# An antibody against archaeal SRP19, side chain by side chain

Our target was the archaeal signal recognition particle 19 kDa protein, SRP19, an RNA-binding component of the particle that directs nascent proteins to membranes.

Target sequence: MRKRTPFLIFWPQYFDAKRTRSEGRRLPENLAIEKVTIKDLAIAAKSLGYQIQIESSLKYPKSWWEESGRVLINTKGKKKSKVLKEIAKEIRKTRGKS

The site took in parts of two helices and the neighboring strands and loops. Facing it was an antibody Fv.

Starting sequences: VH: QVQLVQSGAEVKKPGASVKVSCKAFGYDFLGSFIHWVRQAPGQGLEWVGWIHAEYGMKRYAQKFQGRVTMTRDTSISTAYMELSRLRSDDTAVYYCARDLLTTSGHEFDYWGQGTMVTVSS VL: DIQMTQSPSSVSASVGDRVTIACQASQSIYDFLNWYQQRPGKAPQLLIYKASSLYSGVPSRFSGSGSGTDFTLTINSLQPEDFATYYCQQDGGVPITFGGGTKLEIK

Antibody residues carry H: or L: for the heavy or light chain, and target residues have no prefix. Numbering is sequential along each chain and follows no antibody scheme. All structures and binding changes were computed from predicted interfaces, and none was measured. Each mutant was built on, and compared with, the best design so far, which we called the baseline.

## CDR-L1 and the strands

In silico, L:F32E left affinity for the target about the same. The phenylalanine had rested against T5, F7 and Q51. Glutamate kept only Q51 of these but formed a salt bridge with K76, while L:D31 replaced the L:D91 backbone as a hydrogen-bond partner of Q51. The new charge pair may have offset the lost packing. The starting design remained the baseline.

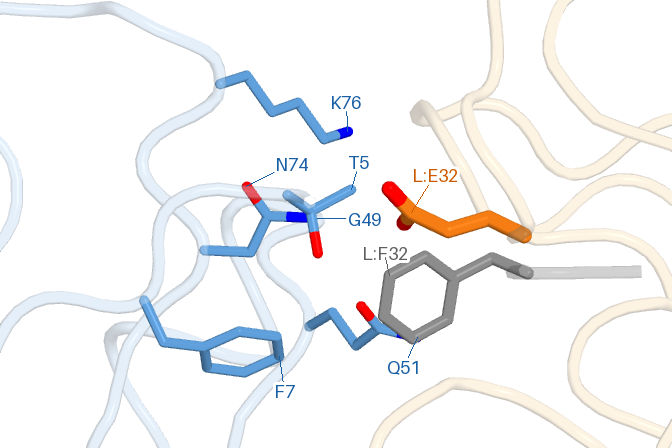
L:F32E, with the old side chain in gray, the new one in orange, and target residues including F7, Q51 and K76 in blue. In every panel, a dashed line is a polar contact in that particular model; only those that persist from model to model count as bonds in the text.

## The heavy chain and the helical face

When the binder was edited by H:W50D and H:L101Q, it was predicted to bind far less strongly. H:W50 in CDR-H2 had covered S47, and H:L101 in CDR-H3 had lain against A42, I43 and K46. The mutant could not be placed reliably, so its contacts were unknown. Both substitutions put polar groups where hydrophobic ones had met the helix, a plausible cost that we could not divide between them. Neither was kept.

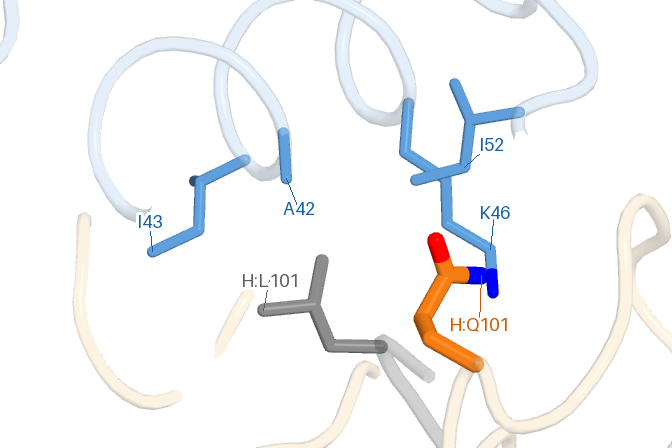
H:L101Q laid onto the baseline pose, near A42, I43, K46 and I52.

What H:F33Q and H:T103W did to predicted binding was weaken it greatly. The ring of H:F33, in CDR-H1, had pressed on K46 and S47, while H:T103 had hydrogen-bonded to K46 through both backbone and side chain. No trustworthy pose emerged. Losing the ring, losing the hydroxyl or crowding the lysine with tryptophan could each have contributed, and the pair was dropped.

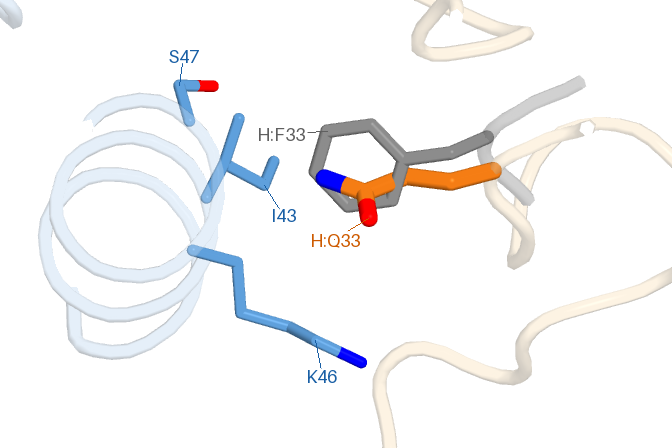
H:F33Q beside I43, K46 and S47.

The H:E54T, H:Y55F form of the binder gripped the target far less tightly in the model. These CDR-H2 neighbors had met the charged start of the helix: H:E54 formed a salt bridge with K39, and H:Y55 hydrogen-bonded to D40 while leaning on K39, I43 and T94. The mutant's position was uncertain, but threonine lacks the charge and phenylalanine the hydroxyl, so either polar interaction might have been missed. The baseline stood.

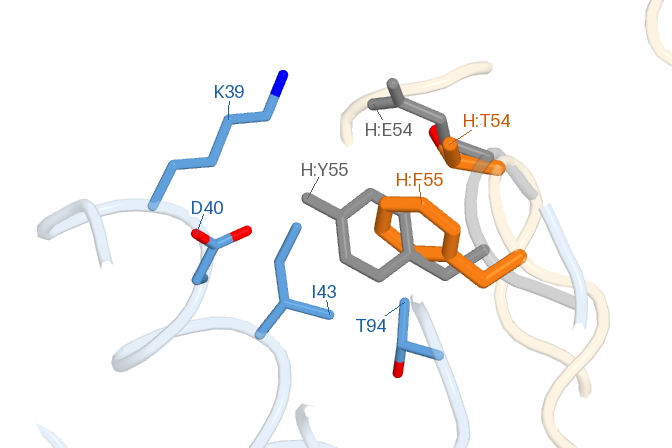
H:E54T and H:Y55F with K39, D40, I43 and T94.

## The light-chain aromatics

Our calculations indicated that L:Y30N with L:F32N disfavored complex formation. Between them, the rings had covered T5, P6, F7 and Q51. Both asparagines only grazed K76, with L:N32 also brushing G49 and Q51. Small amides apparently could not replace broad aromatic surfaces, and unlike the earlier glutamate they offered no salt bridge in return. The rings stayed.

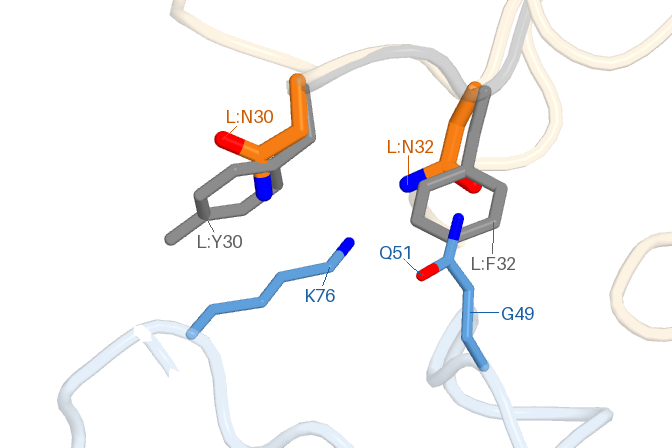
L:Y30N and L:F32N near G49, Q51 and K76, with the old binder laid onto the new pose.

## CDR-H2 across the helices

Per the model, H:R59Q probably did not alter affinity. Arginine had made only glancing contact with S47 and L48, and glutamine did likewise, suggesting that the charge mattered little in this pose. Elsewhere, L:Y30 picked up R4, and the H:S104 side chain lost its hydrogen bond to the I52 backbone. That bond had also vanished with L:F32E, so its loss alone was a poor guide to outcome. The substitution was not carried forward.

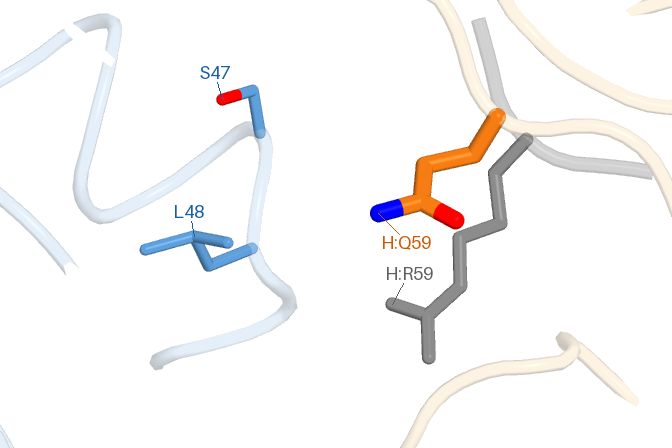
H:R59Q next to S47 and L48.

In silico, H:Y55W together with H:M57V raised affinity for the target. Tryptophan gave up tyrosine's hydrogen bond to D40 and its contact with K39, but spread across D40, I43, A44 and T94. Methionine had reached I43, A44, S47, E90 and T94, whereas the shorter valine merely skimmed the last three.

One reading was that the larger ring spanned the helices well and its smaller neighbor made room, since contact with A44 passed from one position to the other. Neither substitution was tested alone, so the credit belonged to the pair. This mutant became the baseline.

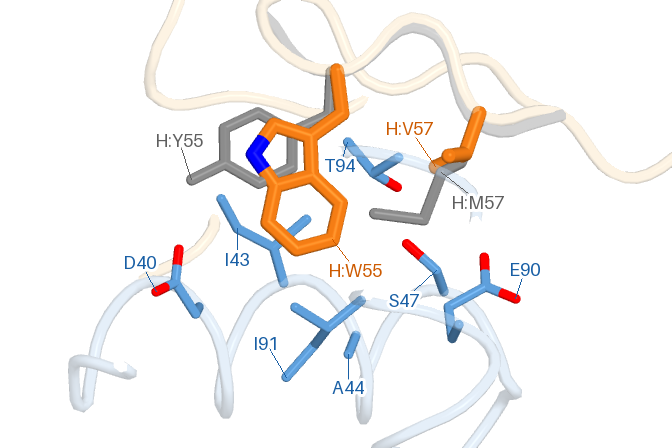
H:Y55W and H:M57V among D40, I43, A44, S47, E90, I91 and T94.

## Around K46

When this baseline was edited by H:F33D, it was expected to bind far less strongly. Phenylalanine had lain over K46 and S47, and with aspartate the model found no dependable arrangement. An acid beside a lysine can look attractive, but much of a lysine side chain is hydrocarbon, and H:D99 already paired with its charge. This single substitution suggested that the position needed the ring's broad nonpolar face, and H:F33 was retained.

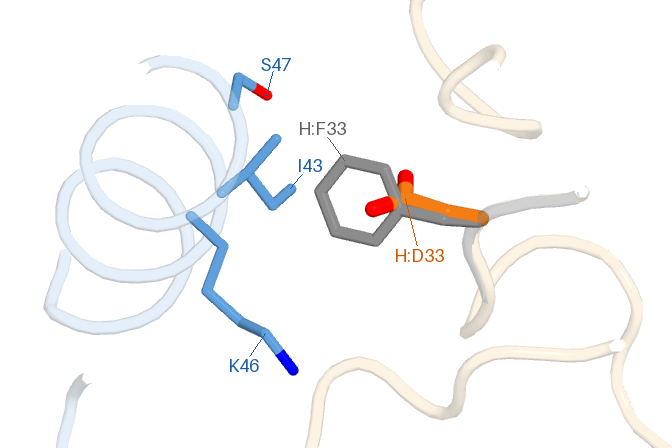
H:F33D laid onto the baseline pose, beside I43, K46 and S47.

What H:H106D did to computed binding was weaken it. This CDR-H3 histidine had sat against K46 and hydrogen-bonded to its backbone. Aspartate made a salt bridge with K46 and a hydrogen bond to Q51, but the pose shifted. Although H:L101 gained I54, H:F33 came off S47, H:W55 came off A44, and the H:L100 backbone lost its bond to K46. The new interactions seemed not to repay the disturbance around them, and histidine stayed.

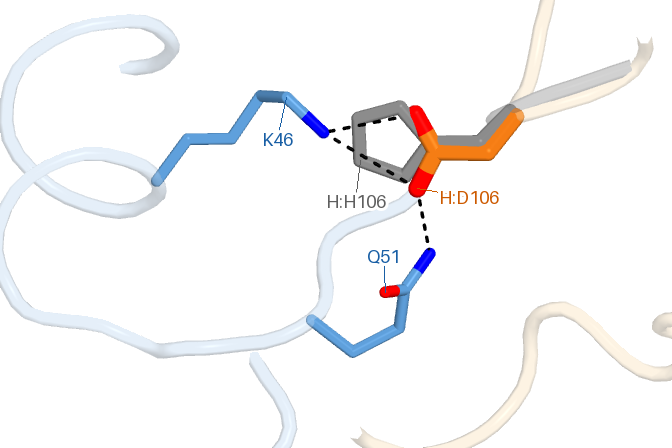
H:H106D with K46 and Q51, the old binder laid onto the new pose.

## The heavy-chain loops along the helix

The H:W55N, H:T102M form was predicted to grip the target far less tightly. Tryptophan had bridged D40, I43, A44 and T94, while H:T102 in CDR-H3 had scarcely reached I54. The mutant yielded no reliable pose. Trading the large ring for a small amide was the likelier culprit, though we could not rule out the longer methionine. Both were discarded.

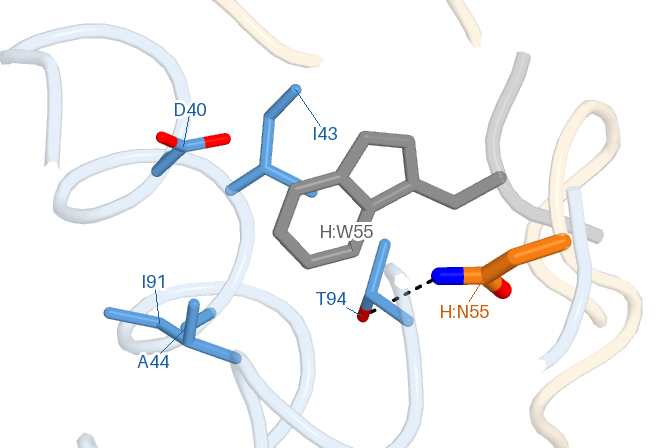
H:W55N facing D40, I43, A44, I91 and T94.

Our calculations indicated that H:E54Y with H:T103S strongly disfavored complex formation. Serine preserved threonine's hydrogen bonding to K46. Tyrosine, however, only brushed K39, where glutamate had made a salt bridge, and H:W55 lost A44. The contacts pointed toward the missing acid, consistent with the earlier mutant containing H:E54T, although neither mutant isolated that position. The baseline was unchanged.

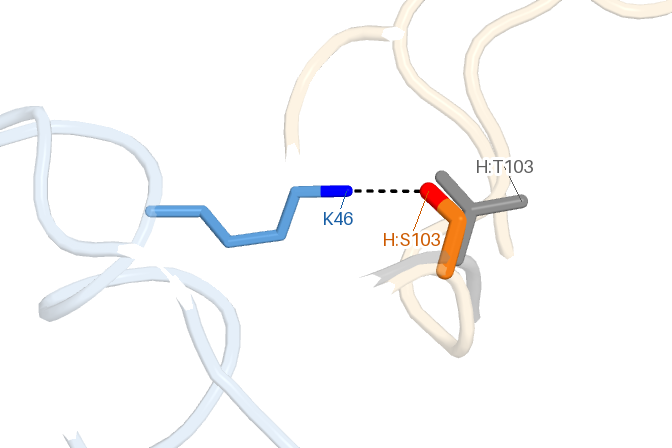
H:T103S beside K46.

Per the model, H:W55F with L:Y30F probably lowered affinity. H:F55 lay against K39, I43 and T94, but no longer D40 or A44. L:Y30 had covered R4, T5 and P6, whereas L:F30 made only faint contact with T5 and N74. H:V57 gained packing on T94 and H:R59 a hydrogen bond to the S47 backbone, evidently without making up the difference. Aromatic character alone seemed insufficient at one or both positions, and neither substitution was kept.

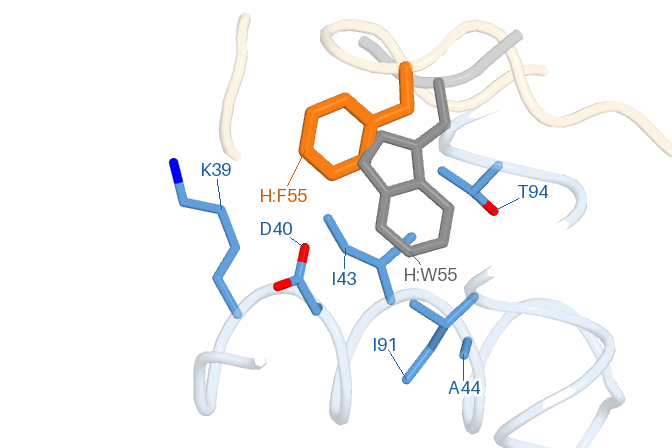
H:W55F among K39, D40, I43, A44, I91 and T94.

In silico, H:F33I with H:H52I sharply lowered affinity. H:F33 had met K46 and S47, and H:H52 in CDR-H2 had met I43; the isoleucine mutant could not be positioned with confidence. Because isoleucine is hydrophobic, shape may have been the issue, with a branched side chain fitting the helix less well than a flat ring. We could not tell which position mattered more, and both rings remained.

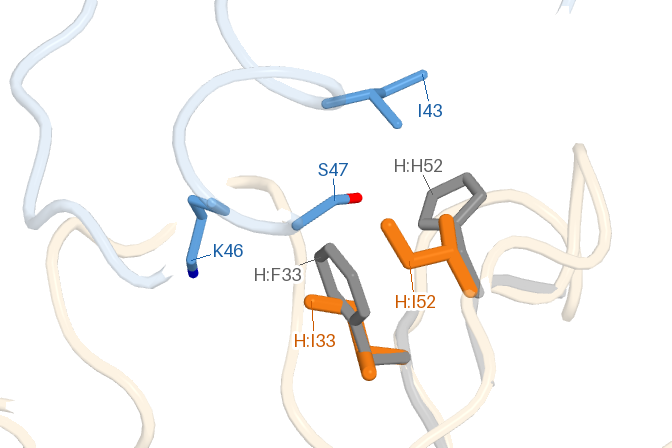
H:F33I and H:H52I laid onto the baseline pose, near I43, K46 and S47.

When the binder was edited by H:L100I, it was predicted to bind less strongly. Leucine and isoleucine both hydrogen-bonded to K46 through the backbone. The H:S104 side-chain bond to I52 disappeared, but it had done so in neutral mutants too, so the contacts did not explain the result. Branching nearer the backbone may have strained CDR-H3. Leucine stayed.

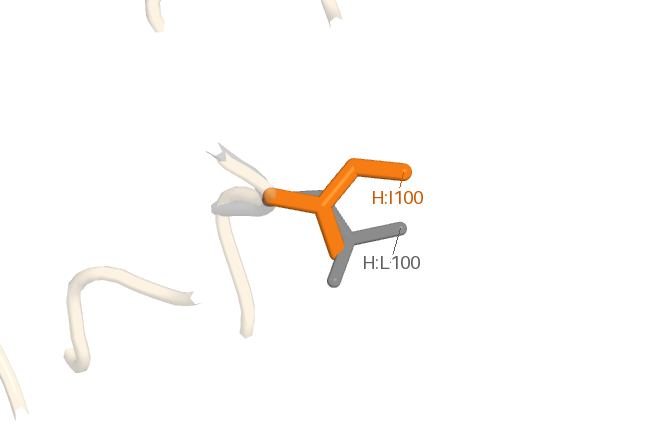
H:L100I, with no target residue close enough to be drawn.

## Along CDR-L1

What L:F32S did to modelled binding was weaken it. In this baseline the ring had rested on F7 and Q51. Serine hydrogen-bonded to Q51 instead, as did L:D31, while the L:D91 backbone let go of it. Farther away, H:R59 gained a salt bridge with E90 but approached the like charge of K93. Taken with the glutamate and asparagine mutants, this suggested that removing the ring carried a cost that a small neutral polar group did not repay. The substitution was dropped.

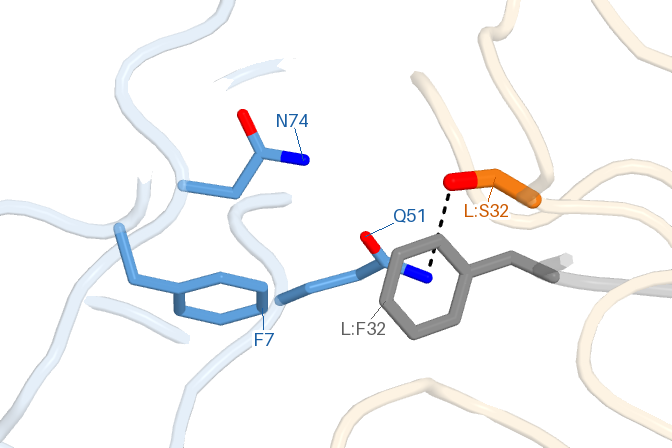
L:F32S near F7, Q51 and N74.

The L:I29V form of the binder gripped the target more tightly in the model. Neither isoleucine nor valine made steady contact with the target, but the adjacent L:Y30 gained packing against K76. Trimming a methyl group may have let the loop settle and present its tyrosine differently, although that was only an inference. The substitution was carried forward.

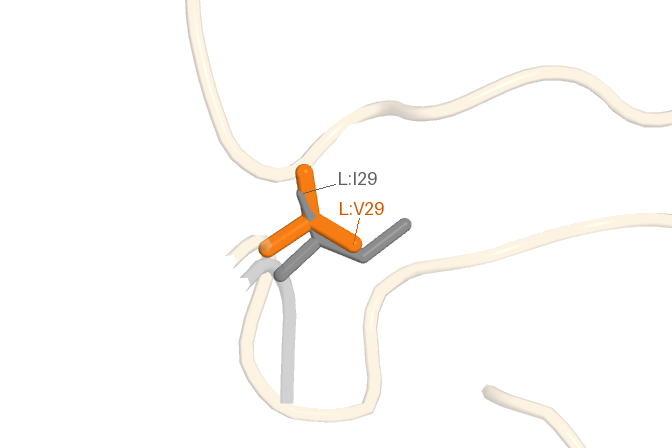
L:I29V, with no target residue near enough to appear.

## The interface as a whole

The best design combined H:Y55W, H:M57V and L:I29V. It was predicted to bind far better than the starting antibody, with moderate confidence in the modelled interface.

Final sequences: VH: QVQLVQSGAEVKKPGASVKVSCKAFGYDFLGSFIHWVRQAPGQGLEWVGWIHAEWGVKRYAQKFQGRVTMTRDTSISTAYMELSRLRSDDTAVYYCARDLLTTSGHEFDYWGQGTMVTVSS VL: DIQMTQSPSSVSASVGDRVTIACQASQSVYDFLNWYQQRPGKAPQLLIYKASSLYSGVPSRFSGSGSGTDFTLTINSLQPEDFATYYCQQDGGVPITFGGGTKLEIK

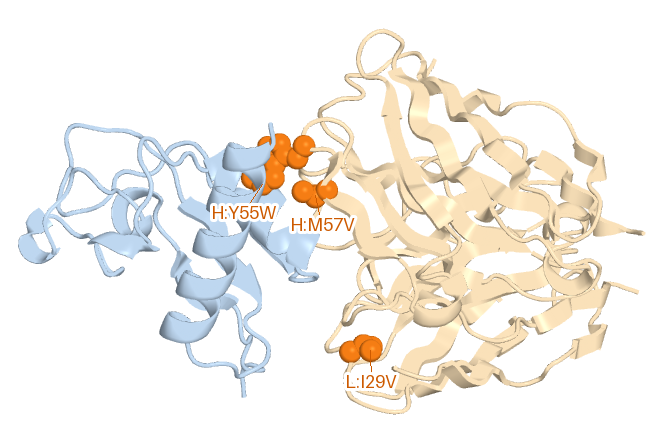
The whole final complex, with the target in pale blue, the binder in pale orange, and the side chains from H:Y55W, H:M57V and L:I29V as orange spheres.

The predictions favored a binder organized around K46. H:D99 supplied the countercharge, the backbones of H:L100, H:L101, H:T103 and H:G105 and the hydroxyl of H:T103 supplied hydrogen bonds, and the rings of H:F33 and H:H106 lay alongside. Nearby, H:S104 tied CDR-H3 to the strand at I52.

On the helices, they favored rings at H:W50 and H:H52, a hydrophobic side chain at H:L101, an acid at H:E54 facing K39, and the large H:W55 beside the small H:V57, though these preferences all came from paired substitutions. On the light chain, they favored aromatics at L:Y30 and L:F32, covering P6, K76, F7 and Q51, with the smaller L:V29 next door. Glutamate reaching K76 was a tolerated alternative to L:F32.

The predictions argued against replacing contact rings with small polar or branched side chains, removing the acid opposite K39, or disturbing CDR-H3 around K46, even for an extra salt bridge.